The starting design was an 80-residue minibinder against a DUF3806 domain-containing protein from Bordetella.

Target: MERKLPYPPTPEHAPDLAAVVVNVVKNIEDVTLDYSPASLQVIDRLIQDFHAAGNAASAVGNTVFLFGCYAGEVMVRHLHGRWHHADQSPIGAFDPSGNIPLVVQLPSGGWYNPIAKAFKELENGAEDSLTFFYQVVAAQSGQTEPLRARRVKD

Starting binder: SEEEADEAAARPIRERIEELLGQLAAAYRAGDREAYEKIFRWLLYLVFALNGYAPEDAERYLNLLKAIHEVTGVKGVNLN

Co-folded model of the target and the binder:
């Protein structure tokens, strides 16, 4: 079943889908999302509230998809990632839903699926937060005090 | 068909909206403002999603939510 989104879910339009989230969250929550990594905490709160209320993917899936696009755009802007069609990536087949069309690749060569992670958070709650996902990815890319680079110095 | 696929996607959204409208009314009668505000915001997200599949239904639900908002005066919710 194809999602009816304000823009096609393509690498070209993924930033537009993220911008829809900024507008929708401003209108509904009166919160201004600024694409900072810290702003993922707002997205986490919203998804976790959906989870706690029992809002299933059949009802909120398009919204959660869009929240995942926002998280991916944070990775693009702050970890220098690029959006790709999932079928052009080695991880596209490992999406549990089988129909998430977008992934992010970082300069390290690592492939990530922030949209799939958003759906895991909807299903499981705070243990699968986008904020923690971002922190792990950033550590792997060397953008924070990461496990690998810092353990030598201590 | 496309119409059948749109209806299949719209149906669970409409069903959840109706369920939450009942919960909204219950939260209002109980004076549970925090629950009322959360449920109202969830309804707005669902109406936004419904608009992709059933825009006429989404418009009717949005107009209903606007009417409810005018009666209850709940702040912290933007209606464009």
């Amino acid at each position: 079943m194809e999602r009816k989104l304000p823009y096609p879910p393509t690498p070209e339009h993924a930033p537009d889908l993220a911008a829809v989230v900024v507008n929708v969250v401003k209108n509904i929550e009166d919160v201004t999302l600024d694409y900072s990594p810290a702003s993922l905490q707002v997205i986490d709160r919203l998804i976790q509230d959906f989870h706690a209320a029992g809002n299933a993917a059949s009802a909120v899936g398009n919204t959660v998809f869009l929240f995942g696009c926002y998280a991916g755009e944070v990775m693009v802007r702050h970890l220098h990632g690029r959006w790709h069609h999932a079928d052009q990536s080695p991880i596209g087949a490992f999406d549990p839903s089988g129909n998430i069309p977008l992934v992010v690749q970082l300069p390290s060569g690592g492939w990530y699926n922030p949209i799939a992670k958003a759906f895991k958070e909807l299903e499981n709650g705070a243990e699968d937060s986008l904020t923690f996902f971002y922190q792990v990815v950033a550590a792997q890319s060397g953008q924070t005090e990461p496990l690998r680079a810092r353990r030598v110095k201590d | 068909s496309e119409e059948e696929a749109d209806e299949a996607a719209a149906r669970p959204i409409r069903e959840r909206i109706e369920e939450l409208l009942g919960q909204l009314a219950a939260a209002y009668r109980a004076g549970d403002r925090e629950a009322y505000e959360k449920i109202f915001r969830w309804l707005l997200y669902l109406v936004f999603a419904l608009n992709g599949y059933a825009p006429e239904d989404a418009e009717r639900y949005l107009n209903l939510l606007k009417a409810i908002h005018e009666v209850t005066g709940v702040k912290g919710v933007n209606l464009n």

All structures and binding outcomes here were model predictions, and experiments might disagree.

The binder's second helix laid Trp42, Leu44, Tyr45 and Phe48 on a largely hydrophobic target surface including Val24, Ile28, Phe50 and Phe67. On its first helix, Glu2 and Asp6 formed salt bridges with target Lys4, while Arg16 reached target Ala53, Asn55 and Ala59. Every change below was to the binder.

## Trial 1

Phenylalanine went in place of Trp42, which lay against target Asp49, Phe50 and Ala53, and asparagine in place of Phe48, which covered target Val20 and Val24. Under these changes, predicted binding was better, and this became the running best. Phe42 kept the same partners, while Asn48 only grazed target Val24. The smaller ring may have fitted better, but neither change was tested alone.

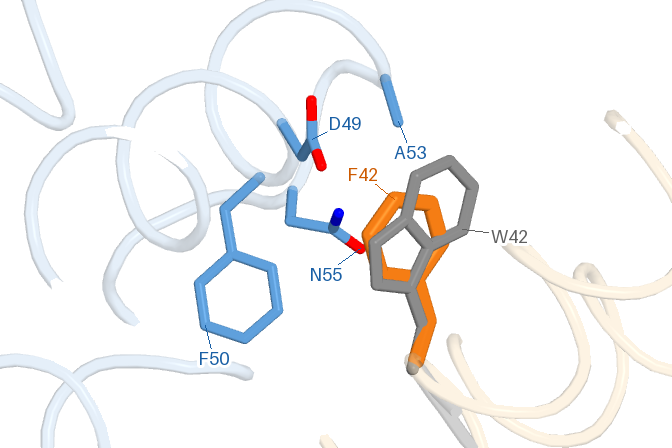
Phenylalanine (orange) in place of Trp42 (gray), with target Asp49, Phe50, Ala53 and Asn55 (blue). These views use one predicted model apiece and draw its polar contacts as dashes; the description keeps to bonds found in a majority of the models.

## Trial 2

This trial put proline in place of Ala9, beside target Met1; lysine in place of Arg16, hydrogen-bonded to target Asn55 and the Ala53 backbone; and glutamate in place of Gly52, near target Lys4. In a word, the prediction was worse. Glu52 met target Lys4 and Pro6, but Lys16 missed the backbone bond and binder Glu2 lost its salt bridge. Those losses, or proline straining the helix, could have been responsible.

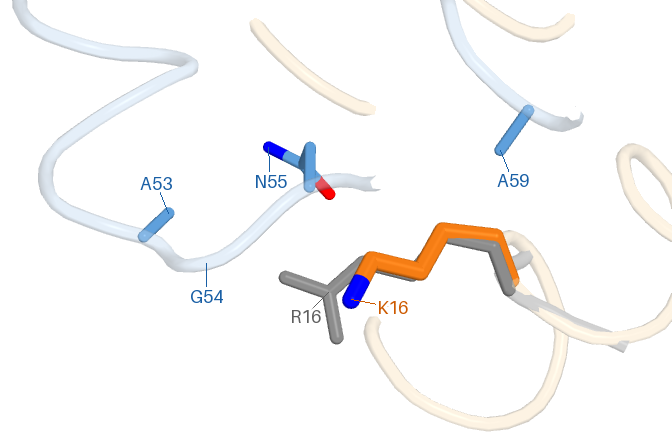
Lysine in place of Arg16, with target Ala53, Asn55 and Ala59.

## Trial 3

Arginine went in place of Glu15 and valine in place of Ile39, both without steady target contacts, and phenylalanine in place of Asn48, which grazed target Val24. The complex was predicted to form more readily, and all three were carried forward. Phe48 covered target Val20, Val24 and Leu66, while binder Arg41 and Asn78 gained hydrogen bonds to the target backbone. Restored hydrophobic burial plausibly helped, though it was not isolated.

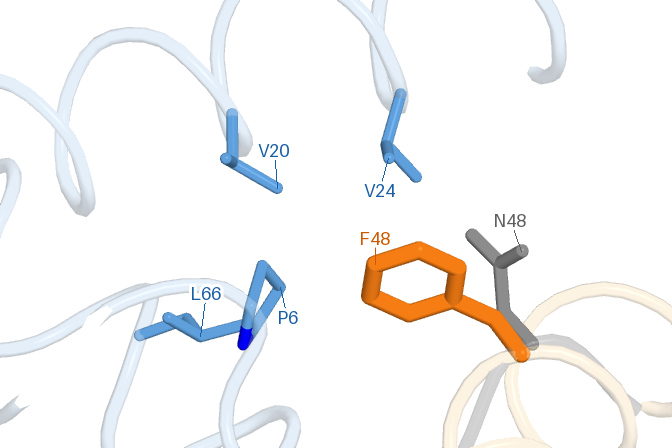
Phenylalanine in place of Asn48, with target Val20, Val24 and Leu66.

## Trial 4

Histidine went in place of Tyr36, a second-helix residue with no lasting target contact. This binder was predicted to bind more tightly and became the running best. His36 also stayed clear of the target, and binder Tyr53 lost its packing against target Asn62, so the contacts did not explain the gain.

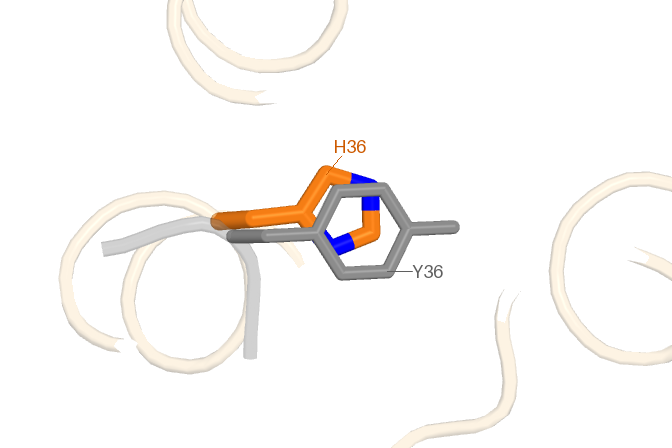
Histidine in place of Tyr36, with no target residue close enough to draw.

## Trial 5

Histidine was tried in place of Tyr45, which nestled among target Val24, Ile28, Phe50, Thr63 and Phe67 and hydrogen-bonded to target Glu29. Summary of the prediction: a large setback. His45 kept the bond but packed only against target Ile28 and Phe50. The smaller, more polar ring probably underfilled the pocket.

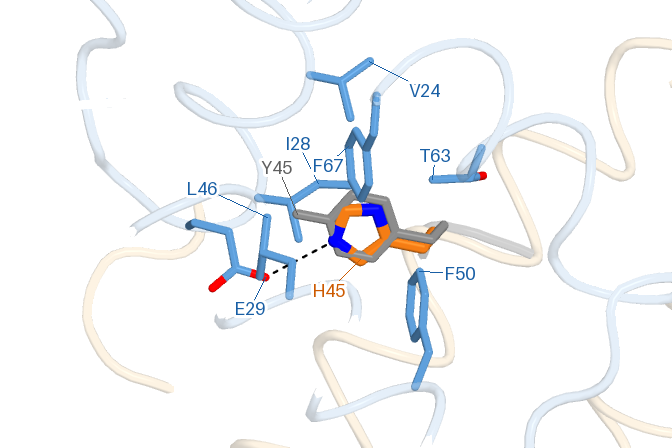
Histidine in place of Tyr45, with target Ile28, Glu29, Phe50 and Phe67.

## Trial 6

Arginine went in place of Tyr45, in that same pocket. Under this change, predicted binding was far worse. No reliable bound arrangement emerged, perhaps because a charged side chain was costly to bury among hydrophobic ones.

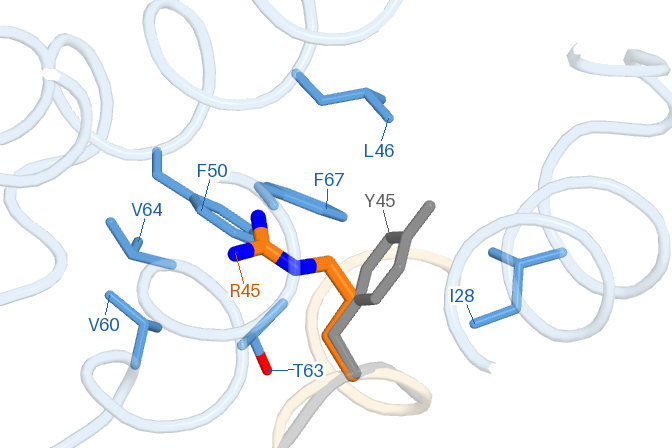
Arginine in place of Tyr45, overlaid on the earlier pose, with target Ile28, Phe50 and Phe67.

## Trial 7

Phenylalanine went in place of the pocket's Tyr45, and threonine in place of Asn78, whose backbone bonded to that of target Asn27. The computed verdict, in a word: worse. Thr78 kept that bond and Phe45 filled the pocket, but target Glu29 lost both the tyrosine's hydrogen bond and its salt bridge with binder Arg41. The hydroxyl likely mattered, although threonine may have contributed.

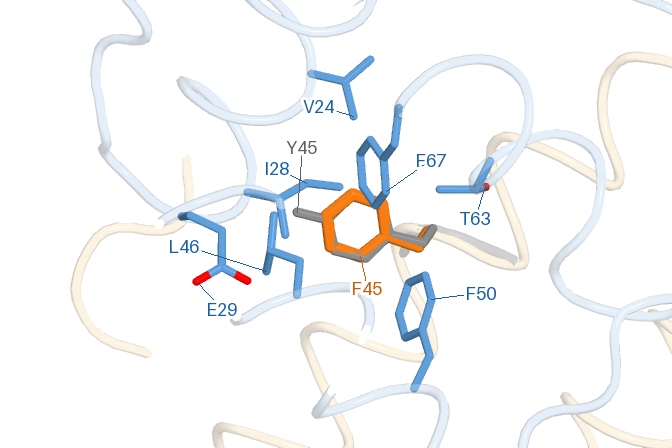
Phenylalanine in place of Tyr45, with target Ile28, Glu29 and Phe50.

## Trial 8

This trial put leucine in place of Arg16, bonded to target Ala53 and Asn55; methionine in place of the pocket's Tyr45; and tyrosine in place of Gly52, near target Lys4. The complex was predicted to form far less readily. Tyr52 reached target Lys4, Pro6 and Asn62, but Leu16 made no hydrogen bonds to the target and Met45 missed target Glu29, Thr63 and Phe67. The losses apparently outweighed the added packing.

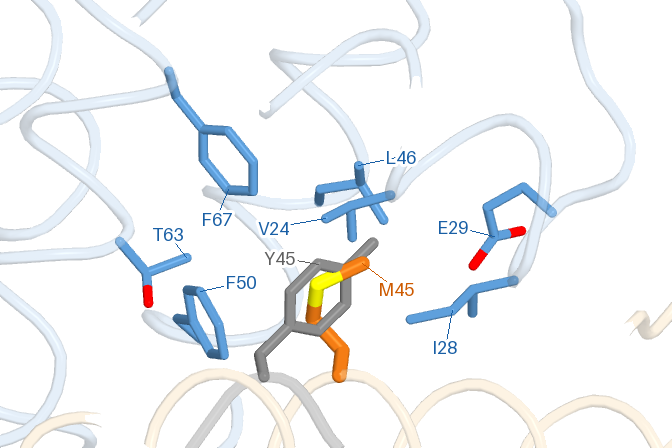
Methionine in place of Tyr45, with target Glu29, Phe50, Thr63 and Phe67.

## Trial 9

Methionine went in place of the hydrogen-bonding Arg16, histidine in place of Lys38, which brushed target Asp49, and histidine in place of Phe42, on target Asp49, Phe50 and Ala53. This binder was predicted to bind much more loosely. His38 leaned on target Asp49, and His42 kept target Phe50 and bonded to target Asn55, but Met16 only skimmed the surface. Losing arginine's bonds and some hydrophobic cover may both have hurt.

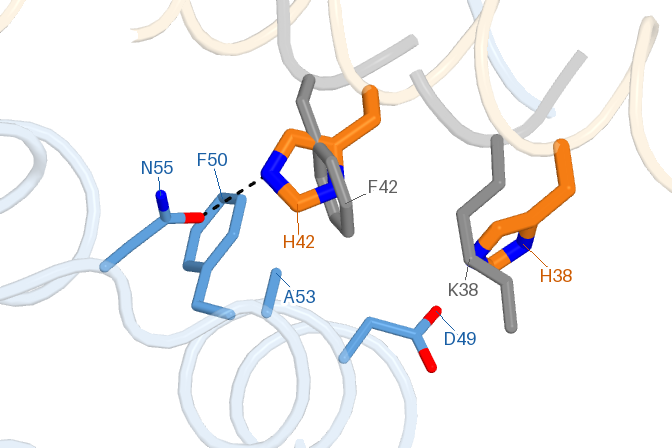
Histidines in place of Phe42 and Lys38, with target Asp49, Phe50, Ala53 and Asn55.

## Trial 10

Alanine went in place of binder Leu46, which rested on target Ala59. In summary, a large predicted setback. Ala46 scarcely reached target Ala59 and Val60, binder Pro12 left target Ser58, and binder Arg16 traded its hydrogen bonds for one to the target Asn55 backbone. Leucine's bulk seemed to help seat the first helix.

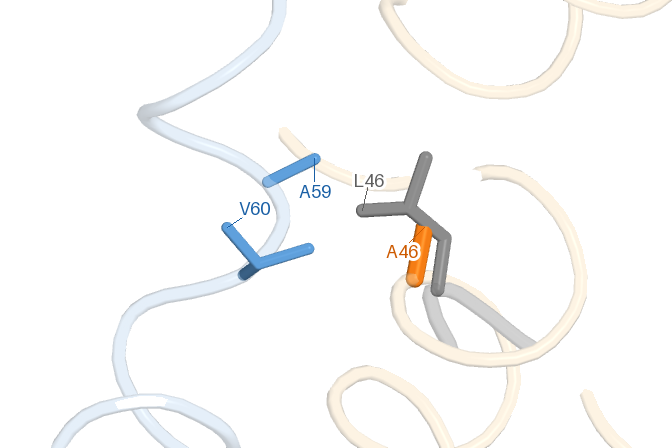
Alanine in place of Leu46, with target Ala59 and Val60.

## Trial 11

Asparagine went in place of Arg16, bonded to target Ala53 and Asn55, and isoleucine in place of Phe48, on target Val20 and Val24. Under this pair, modelled binding was far worse. On the target, Asn16 touched only Ala56 and Ile48 only Val24. Both side chains probably lacked the reach of their predecessors.

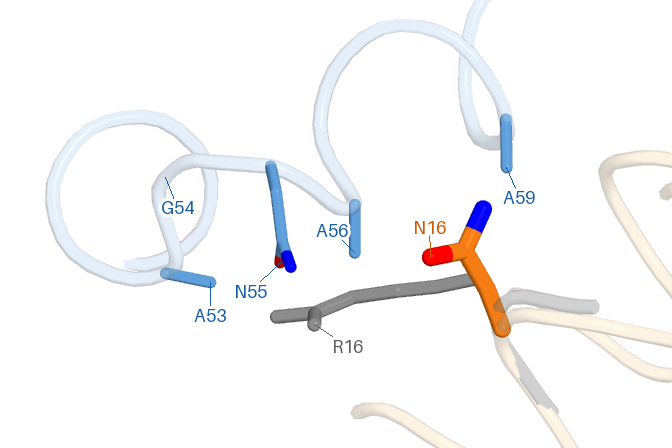
Asparagine in place of Arg16, with target Ala53, Asn55 and Ala56.

## Trial 12

Glutamate went in place of Asp6, salt-bridged to target Lys4, and lysine in place of Arg16, bonded to target Ala53 and Asn55. Put briefly, the prediction was far worse. Glu6 preserved the bridge, but Lys16 again missed the target Ala53 backbone. Arginine's broad tip may have been needed to span both partners, though the glutamate could also have hurt.

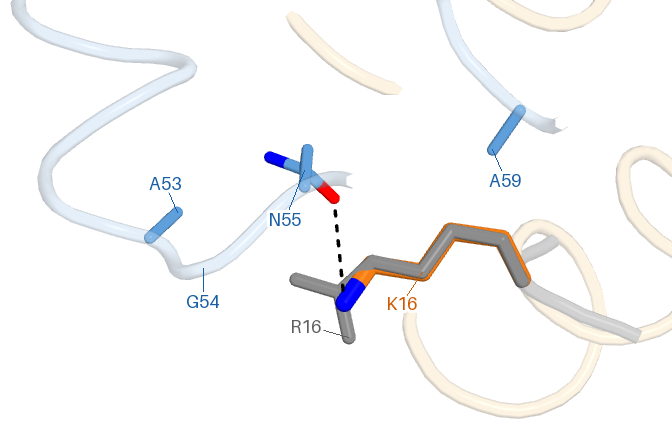
Lysine in place of Arg16, with target Ala53, Gly54, Asn55 and Ala59.

## Trial 13

Valine went in place of Asn78, the loop residue paired backbone to backbone with target Asn27. The complex was expected to form much less readily, and the binder could not be placed with confidence. Valine, branched near the backbone like the earlier threonine, may have disfavored the loop's shape; the contacts alone gave no explanation.

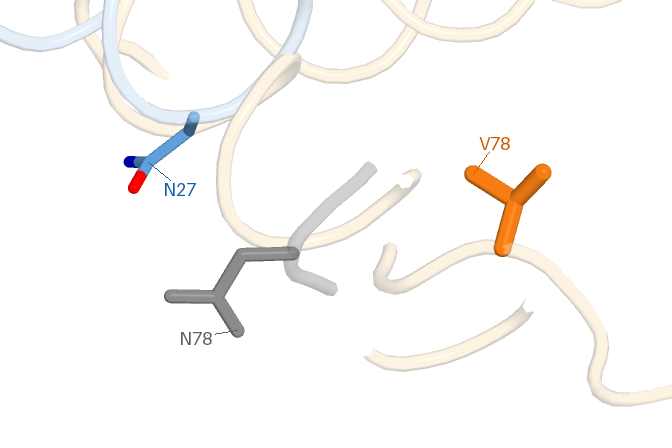
Valine in place of Asn78, overlaid on the earlier pose, with target Asn27.

## Trial 14

This trial put lysine in place of Ala9, near target Met1; phenylalanine in place of Leu46, on target Ala59; and glutamate in place of Ala49, which brushed target Asn62 and Thr63. This binder was predicted to hold far more loosely. Lys9 and Phe46 added packing, and Glu49 bonded to the target backbone from Gly61 to Thr63, yet binder Pro12, Arg16 and Tyr45 all lost contacts. The added bulk may have shifted the helices.

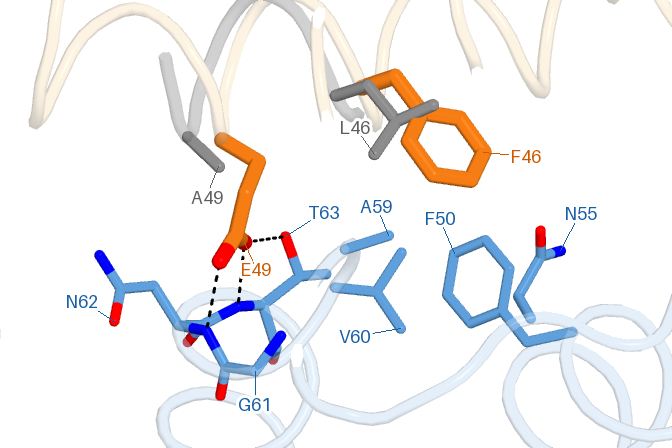
Glutamate in place of Ala49 and phenylalanine in place of Leu46, with target Ala59, Val60, Asn62 and Thr63.

## Trial 15

Glutamine went in place of Asp6, salt-bridged to target Lys4, and tyrosine in place of Leu44, on target Ile28. The computed summary: a major setback. Both kept their neighbors, but neutral Gln6 could not form the bridge. The lost charge or tyrosine's bulk might have been the cause.

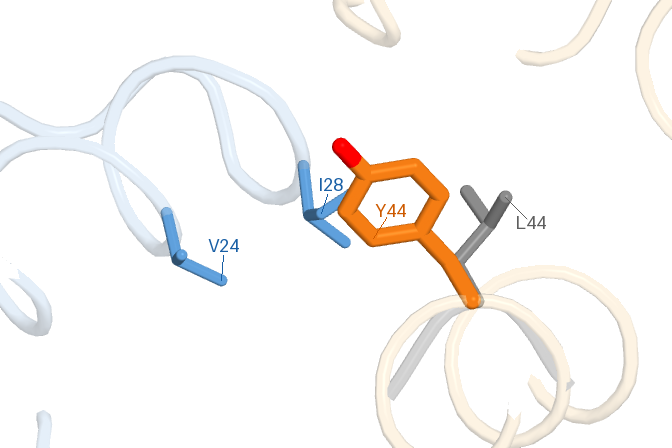
Tyrosine in place of Leu44, with target Val24 and Ile28.

## Trial 16

Aspartate went in place of Glu2, salt-bridged to target Lys4; lysine in place of Leu20, which grazed target Asn55; and arginine in place of Lys38, which grazed target Asp49. Under these changes, predicted binding was much worse. Asp2 and Arg38 held no steady contact, and Lys20 only brushed target Ala53. The shorter acid probably fell short of its partner, though packing also shifted elsewhere.

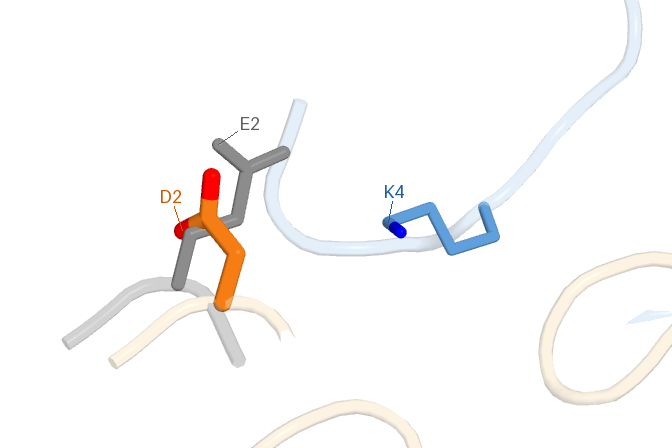
Aspartate in place of Glu2, with target Lys4.

## Trial 17

Lysine went in place of the pocket's Tyr45, and glutamate in place of Val77, which lightly touched target Asn27 and Ile28. In short, the prediction was far worse. No dependable complex emerged. Burying a charge in the pocket was a likely cause, though Glu77 may have shared the blame.

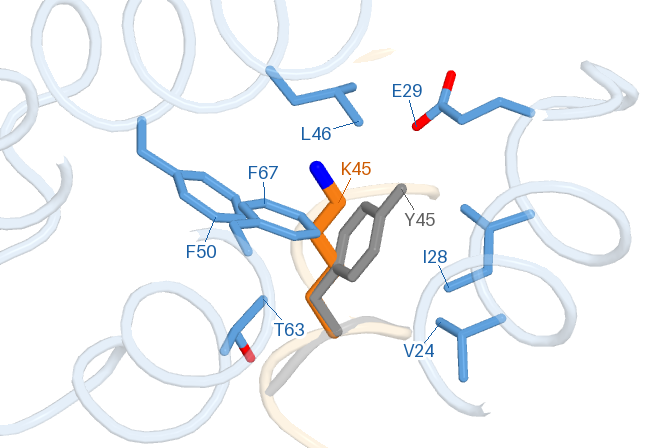
Lysine in place of Tyr45, overlaid on the earlier pose, with target Ile28, Glu29 and Phe50.

## The overall best

The best design came from trial 4 and was predicted to bind far better than the start, with a confidently modelled interface. It carried Arg15, His36, Val39 and Phe42, with Phe48 restored.

Final binder: SEEEADEAAARPIRRRIEELLGQLAAAYRAGDREAHEKVFRFLLYLVFALNGYAPEDAERYLNLLKAIHEVTGVKGVNLN

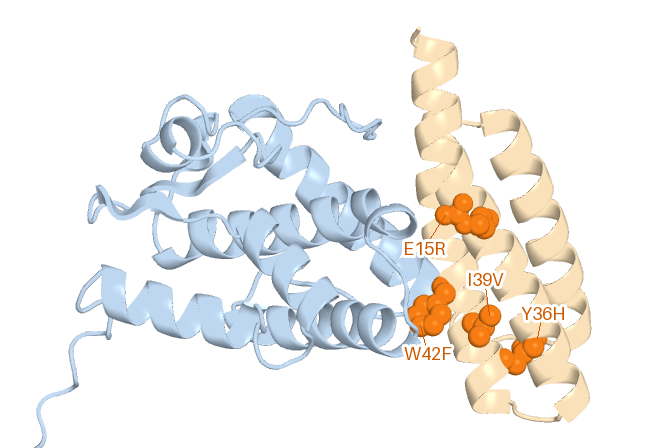
The final complex, with the target pale blue, the binder pale orange and side chains differing from the start as orange spheres.

The predictions favored a binder with tyrosine at 45, filling the target's hydrophobic pocket while bonding to its Glu29, flanked by phenylalanines at 42 and 48 and leucines at 44 and 46. Around that core, they favored arginine at 16 for target Ala53 and Asn55, binder Glu2 and Asp6 for target Lys4, and asparagine at 78 beside target Asn27. Single changes supported the choices at 45, 46 and 78; the other interface preferences were inferred from combined changes.

They disfavored charged or smaller side chains at binder position 45, alanine at 46 and valine at 78, and less certainly, replacing Arg16, weakening the salt bridges or crowding positions 46 and 49. New contacts did not appear to compensate when these established ones were lost.